# A minibinder against a SelT/SelW/SelH family protein

The target was a SelT/SelW/SelH family protein from Chloroflexota, possibly a single domain of it.

Target sequence: MQNGTIDIELIYCAPCGYQDRALELVQEVIRIRELEYHIRSFRLVPGSKGIFDVLVNGEKVFSKHDAGRHAEPGECLSLIDSKVKALVGQSTTPA

Starting design, 80 residues: SEEELNRFILEVDPDMVQNLAKKYPDLKGVEEGKRLYEEYKKAKAKGDKEEMKKLRRELGKVLIKFLYELEERRRKRENQ

Co-folded model of the target and the binder:
């Protein structure tokens, strides 16, 4: 039974046709069992105006607007993985 | 059985499920996806936000199965 604690949200411009990019990111995540194991939820949220924002536990790890460009192949996966590893490491610090 | 292991909750735009089902009509679960999409449209017409949220999650279960099946097809092609 998986007990992941990480919530991912991807807001993507549907009228721009970013659906394939969104699906590709989900596929990249499910290929990596260790990463997938930590995830509780992944929300794909349609937006507009060229948005492509990736959030991990509410923290923006990539924004097309902020970067001024599309993500490179594998870039969003790497940013998610790095953030998840950091969060998991923090959660092992006992009170 | 392995395809039923959804390790996380995937919540989706229902149009994404419908579009993928049109592109790959031979995927397992296409008929269930169509049924859930129709239920979603009914919930939306009523403004039933709780049912809409529930149905987006059910459609997410269908979508993740589509993605696992497509991944299996990709692996087969790479083994040839």
């Amino acid at each position: 039974m998986q007990n992941g604690t990480i919530d991912i949200e991807l807001i993507y411009c549907a009228p721009c046709g970013y659906q394939d990019r969104a699906l590709e990111l989900v596929q990249e995540v499910i290929r990596i069992r260790e990463l997938e194991y930590h995830i509780r939820s992944f929300r794909l949220v349609p937006g507009s105006k060229g948005i492509f924002d990736v959030l991990v536990n509410g923290e923006k790890v990539f924004s097309k607007h902020d970067a001024g460009r599309h993500a490179e192949p594998g870039e969003c996966l790497s940013l998610i993985d790095s953030k998840v590893k950091a969060l998991v490491g923090q959660s092992t610090t006992p009170a | 059985s392995e395809e039923e292991l959804n390790r996380f909750i995937l919540e989706v735009d229902p149009d994404m499920v419908q579009n993928l089902a049109k592109k790959y009509p031979d995927l397992k679960g296409v008929e269930e996806g169509k049924r859930l999409y129709e239920e979603y449209k009914k919930a939306k017409a009523k403004g039933d936000k709780e049912e809409m949220k529930k149905l987006r999650r059910e459609l997410g279960k269908v979508l993740i199965k589509f993605l696992y099946e497509l991944e299996e097809r990709r692996r087969k092609r790479e083994n040839q």

All structures and binding effects described here were computed rather than measured, and may be mistaken.

The binder's short strand paired with a target strand, its Ile9 and Glu11 making backbone hydrogen bonds to the target's Arg40, Phe42 and Leu44. Alongside, the binder's first and third helices lay against the target helix bearing Leu23, Val26 and Ile30. Each candidate was made from the incumbent, the best design so far, and compared with it.

## 1. E11R + E71K

Binder Glu11 and Glu71 formed salt bridges with target Arg43 and Arg31, respectively. With both charges reversed, predicted binding was far weaker. No reliable pose emerged, probably because positive side chains now faced both arginines.

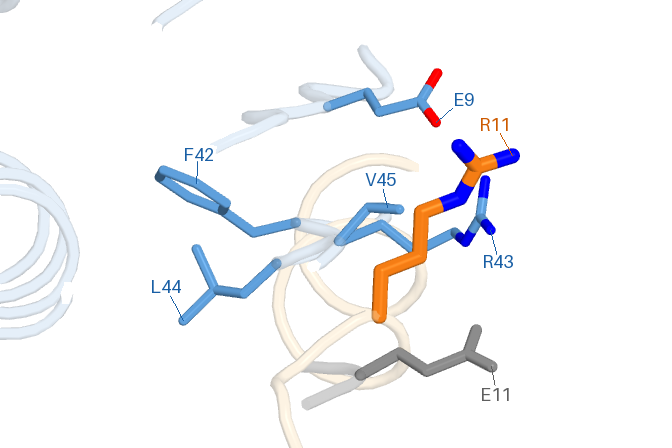
E11R, laid onto the earlier pose, near target Phe42, Arg43 and Leu44, with old side chains gray, new ones orange and target residues blue throughout the close-ups. Here and below, any dashes link polar atoms that lie close in one sampled model; the text counts only contacts that most of the models share.

## 2. F8L + I9L

Binder Phe8, in the loop before the strand, lay against target Ile30, Glu36, Ile39, Arg40 and Phe42, while Ile9 paired with the target strand. The candidate underperformed in silico. Leu8 held only Ile39, and Leu9 lost the backbone hydrogen bonds, suggesting that this end of the strand had loosened.

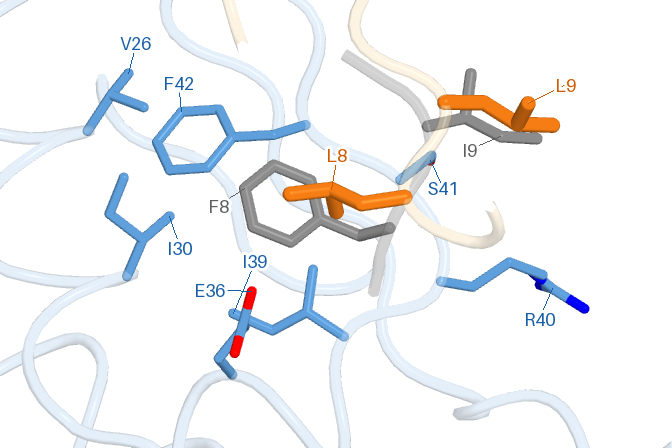
F8L + I9L with target Ile30, Glu36 and Ile39 through Phe42.

## 3. L67I + L70Y

On the binder's third helix, Leu67 rested on target Val26 and Gln27, and Leu70 grazed Gln27. Computed binding went down. Ile67 kept its partners and added Leu23, while Tyr70 found no lasting contact. The contacts do not explain the loss, though a β-branched residue such as isoleucine generally suits a helix less well than leucine.

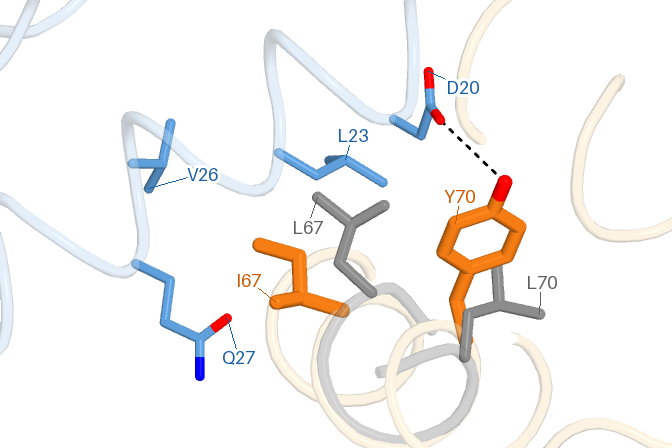
L67I + L70Y with target Leu23, Val26 and Gln27, the old binder laid onto the new pose.

## 4. L10F + A45E

Leu10, in the binder's strand, packed against target Phe42 and Leu44; Ala45, in its second helix, lay outside the interface. This candidate came out behind in the prediction. Phe10 kept both partners and Glu45 gained none, but binder Ile9 lost its hydrogen bonding to target Phe42, and binder Phe8 left target Ile30. The larger ring may have crowded the paired strands.

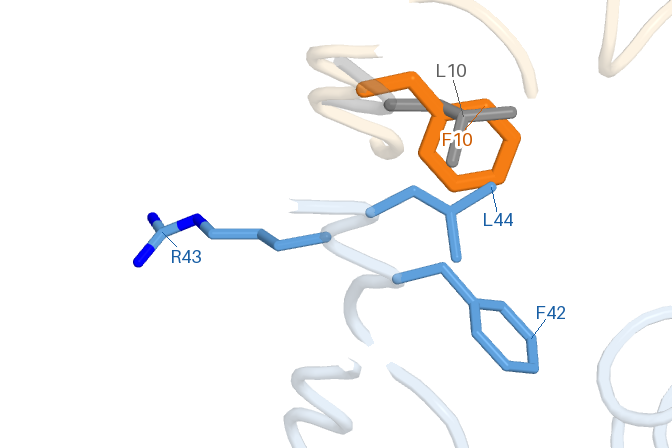
L10F with target Phe42, Arg43 and Leu44, the old binder laid onto the new pose.

## 5. L10F + L67Y

Aromatic rings replaced binder Leu10, beside target Phe42 and Leu44, and Leu67, beside Val26 and Gln27. The result was expected to be a weaker binder. Phe10 retained only Leu44, Tyr67 exchanged Val26 for Leu23, and the pose shifted, with binder Arg7 now hydrogen-bonding to the target backbone. The extra bulk seemed to displace the binder instead of filling spare room.

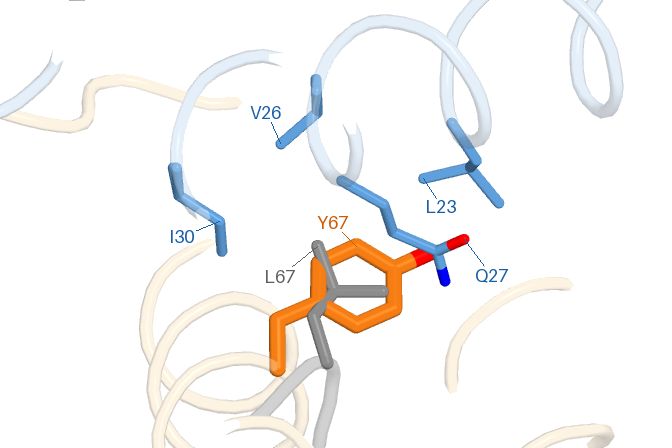
L67Y with target Leu23, Val26, Gln27 and Ile30.

## 6. L10Q + L63V

Binder Leu10 met target Phe42 and Leu44, and Leu63, in the third helix, met target Leu23. Computed binding fell sharply, and the complex could not be modelled with confidence. Burying a polar amide among hydrophobic side chains is costly, which made Gln10 the likelier cause, although the edits were not separated.

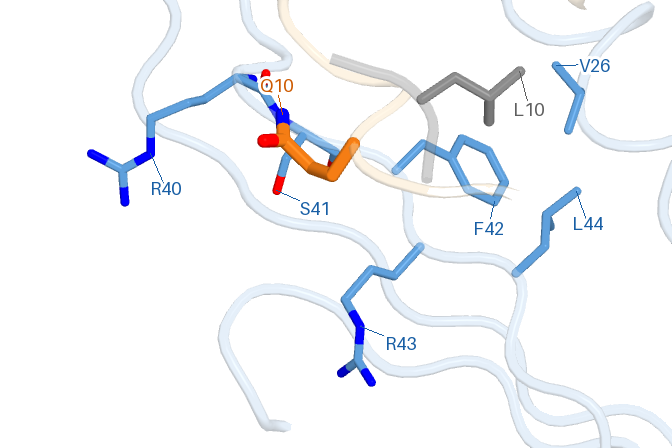
L10Q, laid onto the earlier pose, with target Val26, Phe42 and Leu44.

## 7. I9W + D13M

Binder Ile9 paired with target Arg40 and Phe42 and leaned on Ser41; Asp13, just beyond the strand, touched target Pro46. The candidate came out far behind in the prediction. Without a trustworthy pose the cause remained uncertain, but bulky tryptophan may have disturbed the short strand.

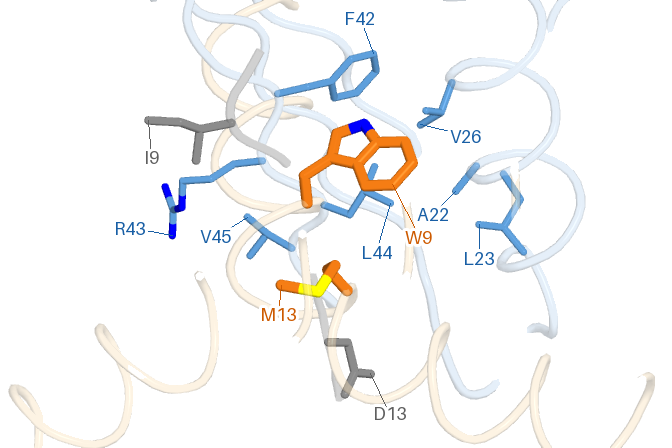
I9W + D13M, laid onto the earlier pose, with target Leu23, Val26, Phe42 and Leu44.

## 8. A45K + L63V

Binder Ala45 had no stable target contact, and Leu63 rested on target Leu23. The candidate outperformed the incumbent in silico and replaced it. Lys45 stayed clear of the target and Val63 only brushed Leu23, but binder Leu20 now packed there, and binder Arg7 no longer sat near the like-charged target Arg33. Either shift might have helped, and neither edit could take sole credit. Tolerance of Val63 here cast further suspicion on Gln10 in candidate 6.

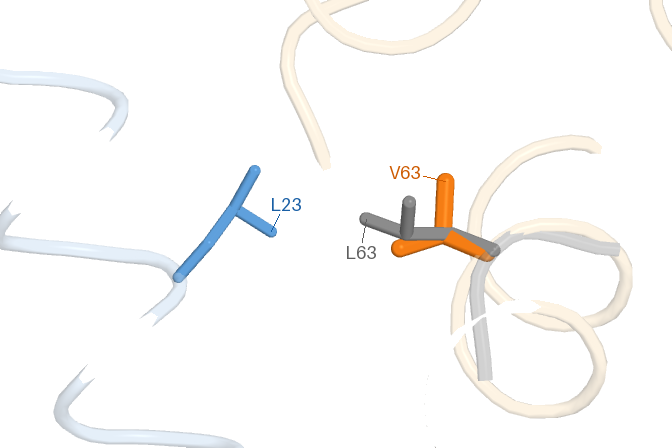
L63V beside target Leu23.

## 9. S1Q + M16W

Binder Ser1 was free of the target, whereas Met16, in the first helix, nestled among target Tyr12, Gln19, Leu23 and Leu44. Predicted binding was weaker. Gln1 remained free, and Trp16 kept all those partners, adding Ala22 and a hydrogen bond to Tyr12, while binder Asp13 left target Pro46. Added contact brought no advantage, perhaps because a rigid indole fitted less easily than flexible methionine.

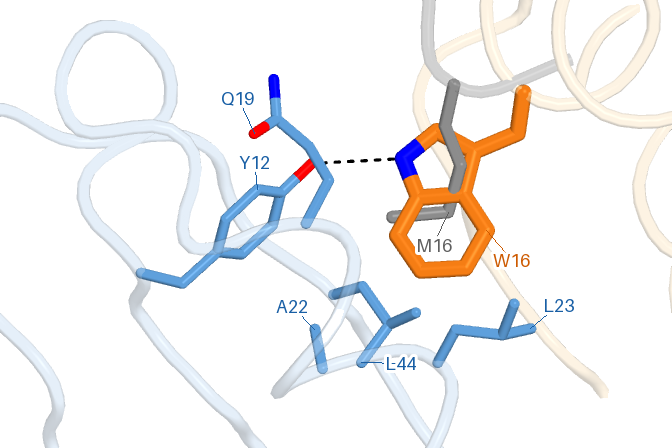
M16W with target Tyr12, Gln19, Ala22, Leu23 and Leu44.

## 10. F8L + L10V

Binder Phe8 spanned the patch from target Ile30 to Phe42, and Leu10 in the incumbent reached Val26 as well as Phe42 and Leu44. With both made smaller, computed binding went down. Leu8 held just Ile39 and Phe42, and Val10 only Phe42. A new salt bridge from binder Arg7 to target Glu36 apparently could not make up for the thinner packing.

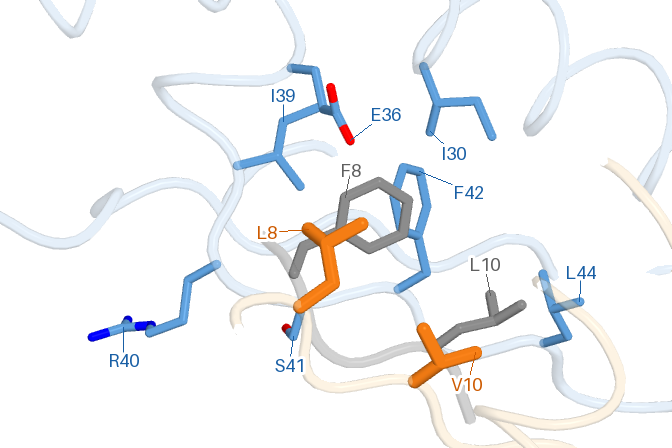
F8L + L10V with target Ile30, Ile39, Phe42 and Leu44.

## 11. R7D + L10I

Binder Arg7, in the opening loop, lay against target Tyr37, and Leu10 against Val26, Phe42 and Leu44. This pairing was expected to be a weaker binder. Asp7 made no lasting contact and Ile10 missed Leu44. The shape of the side chain at position 10 may have mattered as well as its size, though losing the arginine could equally have been responsible.

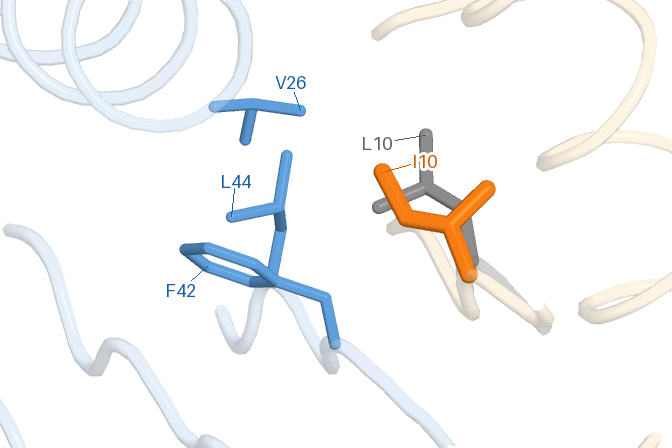
L10I with target Val26, Phe42 and Leu44.

## 12. F8Y + L10V

Binder Phe8, on the patch around target Ile39, gained a hydroxyl, and Leu10, among Val26, Phe42 and Leu44, was shortened. The candidate underperformed badly in silico. Tyr8 touched only Ile30 and Phe42, Val10 only Leu44, and the strand lost backbone hydrogen bonds to target Arg40 and Phe42. Candidate 10 differed only in having leucine at position 8 and lost less, so tyrosine seemed the poorer fit, perhaps because its hydroxyl was hard to accommodate.

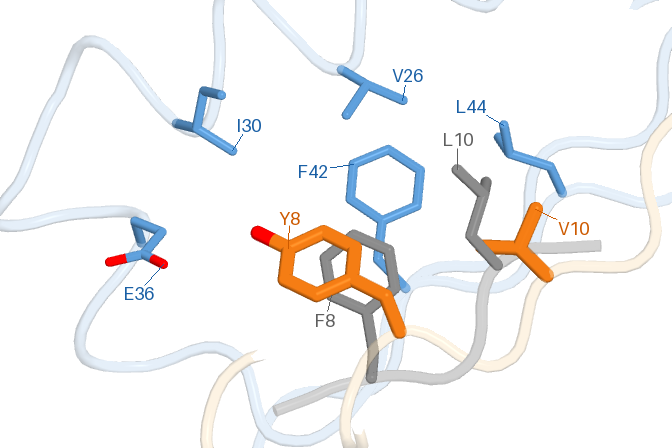
F8Y + L10V with target Val26, Ile30, Phe42 and Leu44, the old binder laid onto the new pose.

## 13. L10A + Y68S

Binder Leu10 sat among target Val26, Phe42 and Leu44, while Tyr68, on the third helix, covered target Ile30 and hydrogen-bonded to Glu36. Predicted binding was much weaker, with no dependable pose. Trimming both side chains probably stripped packing from strand and helix at once.

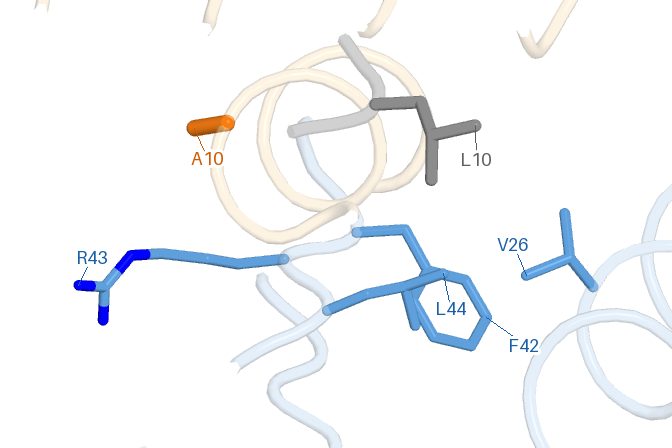
L10A, laid onto the earlier pose, with target Val26, Phe42 and Leu44.

## 14. M16N + L20M

Binder Met16 and Leu20 both packed against target Leu23, with Met16 also reaching Tyr12, Gln19 and Leu44. The candidate came out behind in the prediction. Asn16 merely skimmed Tyr12 and Gln19, and Met20 hardly met Leu23. Short, polar asparagine was probably unable to cover the target leucines as methionine had.

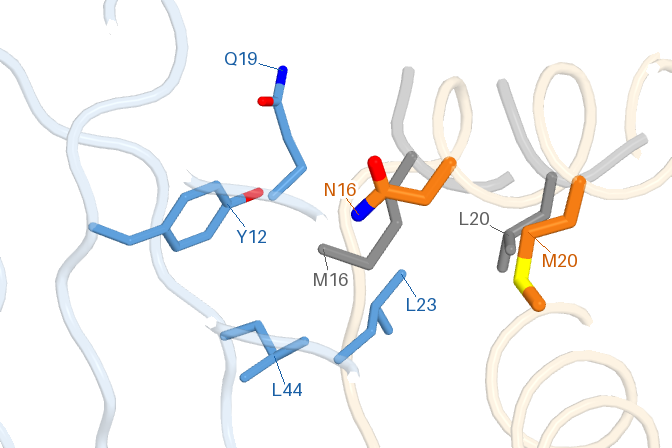
M16N + L20M with target Tyr12, Gln19, Leu23 and Leu44.

## 15. I9V + E11D

Binder Ile9 and Glu11 supplied the backbone pairing, and Glu11 also bridged to target Arg43. With each shortened by a carbon, computed binding was essentially unchanged, and the incumbent stayed. Val9 and Asp11 reproduced the old contacts, and binder Lys23 gained a salt bridge to target Asp20. Preserving the strand pairing and the negative charge appeared to be enough.

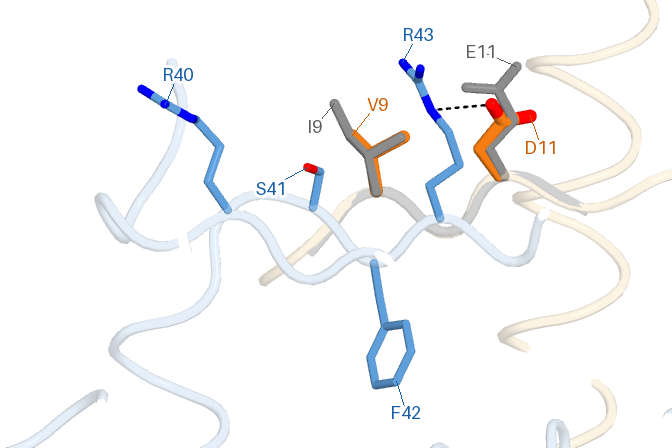
I9V + E11D with target Arg40, Ser41, Phe42 and Arg43.

## 16. F8M + E11D

Binder Phe8 lay across target Ile30, Glu36, Ile39, Arg40 and Phe42, and Glu11 faced Arg43. The candidate was expected to be a stronger binder and became the incumbent. Met8 kept Glu36, Ile39 and Phe42, Asp11 kept the salt bridge and backbone bonds, and binder Val12 took over target Leu44 from Leu10. Unbranched methionine may have settled in more readily than the other side chains tried there. E11D had brought no gain alongside I9V, which pointed toward Met8 without isolating it.

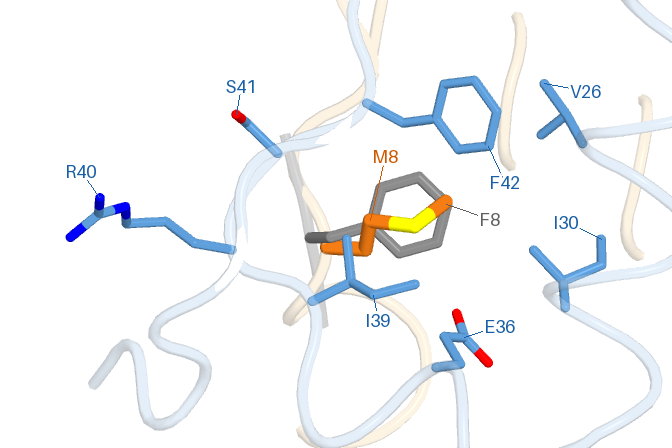
F8M with target Ile30, Glu36, Ile39 and Phe42.

## 17. I9L + E71L

Binder Ile9 paired with the target strand beside Ser41, and Glu71 formed a salt bridge with target Arg31. The candidate came out about level in the prediction and was not kept. Leu9 preserved the pairing, so leucine there did not necessarily cause the loosening in candidate 2. Leu71 packed against target Gln27, Ile30 and Arg31, and binder Arg74 bridged to target Glu24, which together may have offset the lost salt bridge.

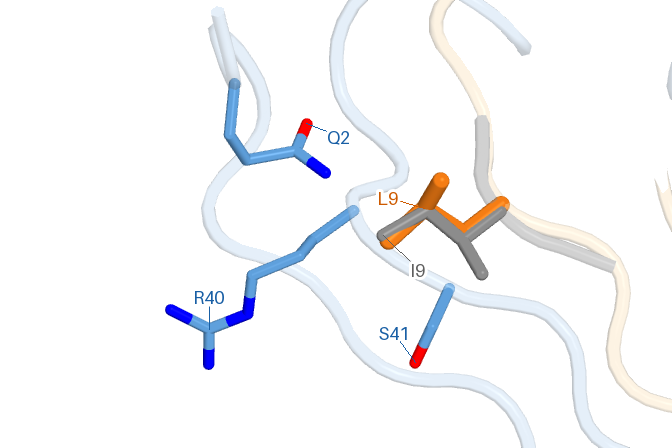
I9L with target Gln2, Arg40 and Ser41.

## 18. E4D + I64L

Neither binder Glu4, in the opening loop, nor Ile64, in the third helix, had a persistent target contact. Computed binding went up, and this candidate became the incumbent. Asp4 remained away from the target, and Leu64 just grazed target Ile30. So little contact hardly explains the gain, although leucine may have steadied the helix.

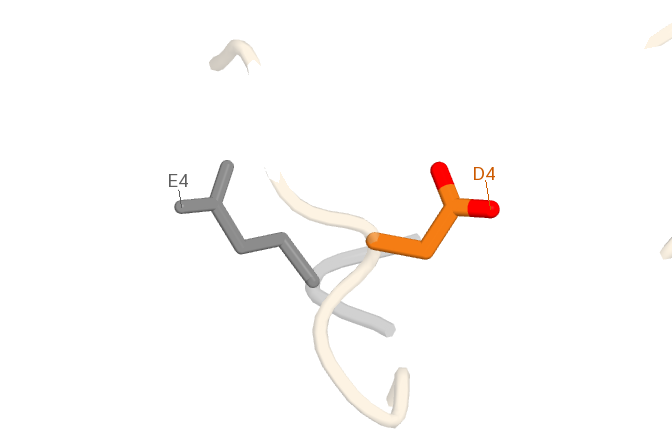
E4D, the old binder laid onto the new pose, with no target residue near enough to draw.

## 19. L10F + D13Y

Binder Leu10 packed against target Val26 and Phe42, while Asp13 lightly touched Tyr12, Leu44 and Pro46. Predicted binding was far weaker. Phe10 added Leu44 and Tyr13 rested on Pro46, so the contacts gave no clear reason. Still, every candidate carrying Phe10 had lost ground, as had the other one replacing Asp13.

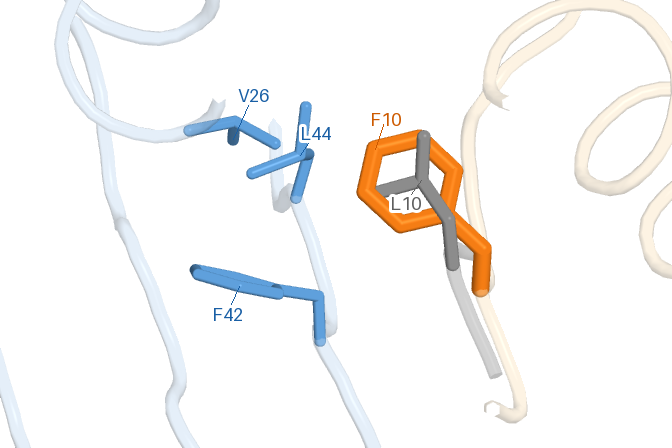
L10F with target Val26, Phe42 and Leu44.

## The best design

Candidate 18 was best overall, carrying E4D + F8M + E11D + A45K + L63V + I64L. Its interface was modelled with confidence, and it was expected to be a much stronger binder than the starting design.

Final sequence: SEEDLNRMILDVDPDMVQNLAKKYPDLKGVEEGKRLYEEYKKAKKKGDKEEMKKLRRELGKVVLKFLYELEERRRKRENQ

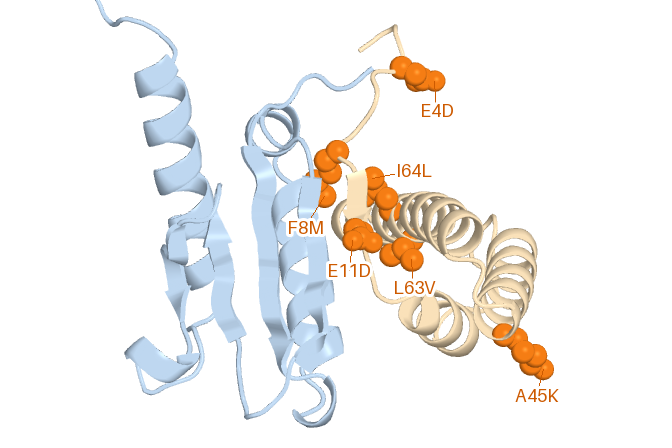
The whole final complex, with the target pale blue, the binder pale orange and side chains that differ from the start as orange spheres.

## What the target wants

The predictions favored a binder strand paired with target Arg40, Phe42 and Leu44. Binder position 9 accepted isoleucine, valine or leucine when that pairing held. Position 10 did best as leucine against target Val26 and Phe42: every larger, smaller, β-branched or polar replacement appeared in a losing candidate, though always with a second edit. Position 11 suited aspartate or glutamate facing target Arg43, and position 8 suited methionine against target Ile39 and Phe42, with phenylalanine also workable.

On the binder's helices, the predictions favored Met16 and Leu20 over target Leu23, Leu67 against target Val26 and Gln27, and Tyr68 between target Ile30 and Glu36. Position 71 could offer target Arg31 either an acid or nonpolar packing.

They disfavored positive charges opposite target Arg43 and Arg31, tyrosine at binder position 8, bulky replacements at 9, 13, 16 and 67, and short polar ones at 16 and 68. Since all edits came in pairs, these preferences remain inferences, but modest changes that preserved the strand pairing generally fared better than added bulk.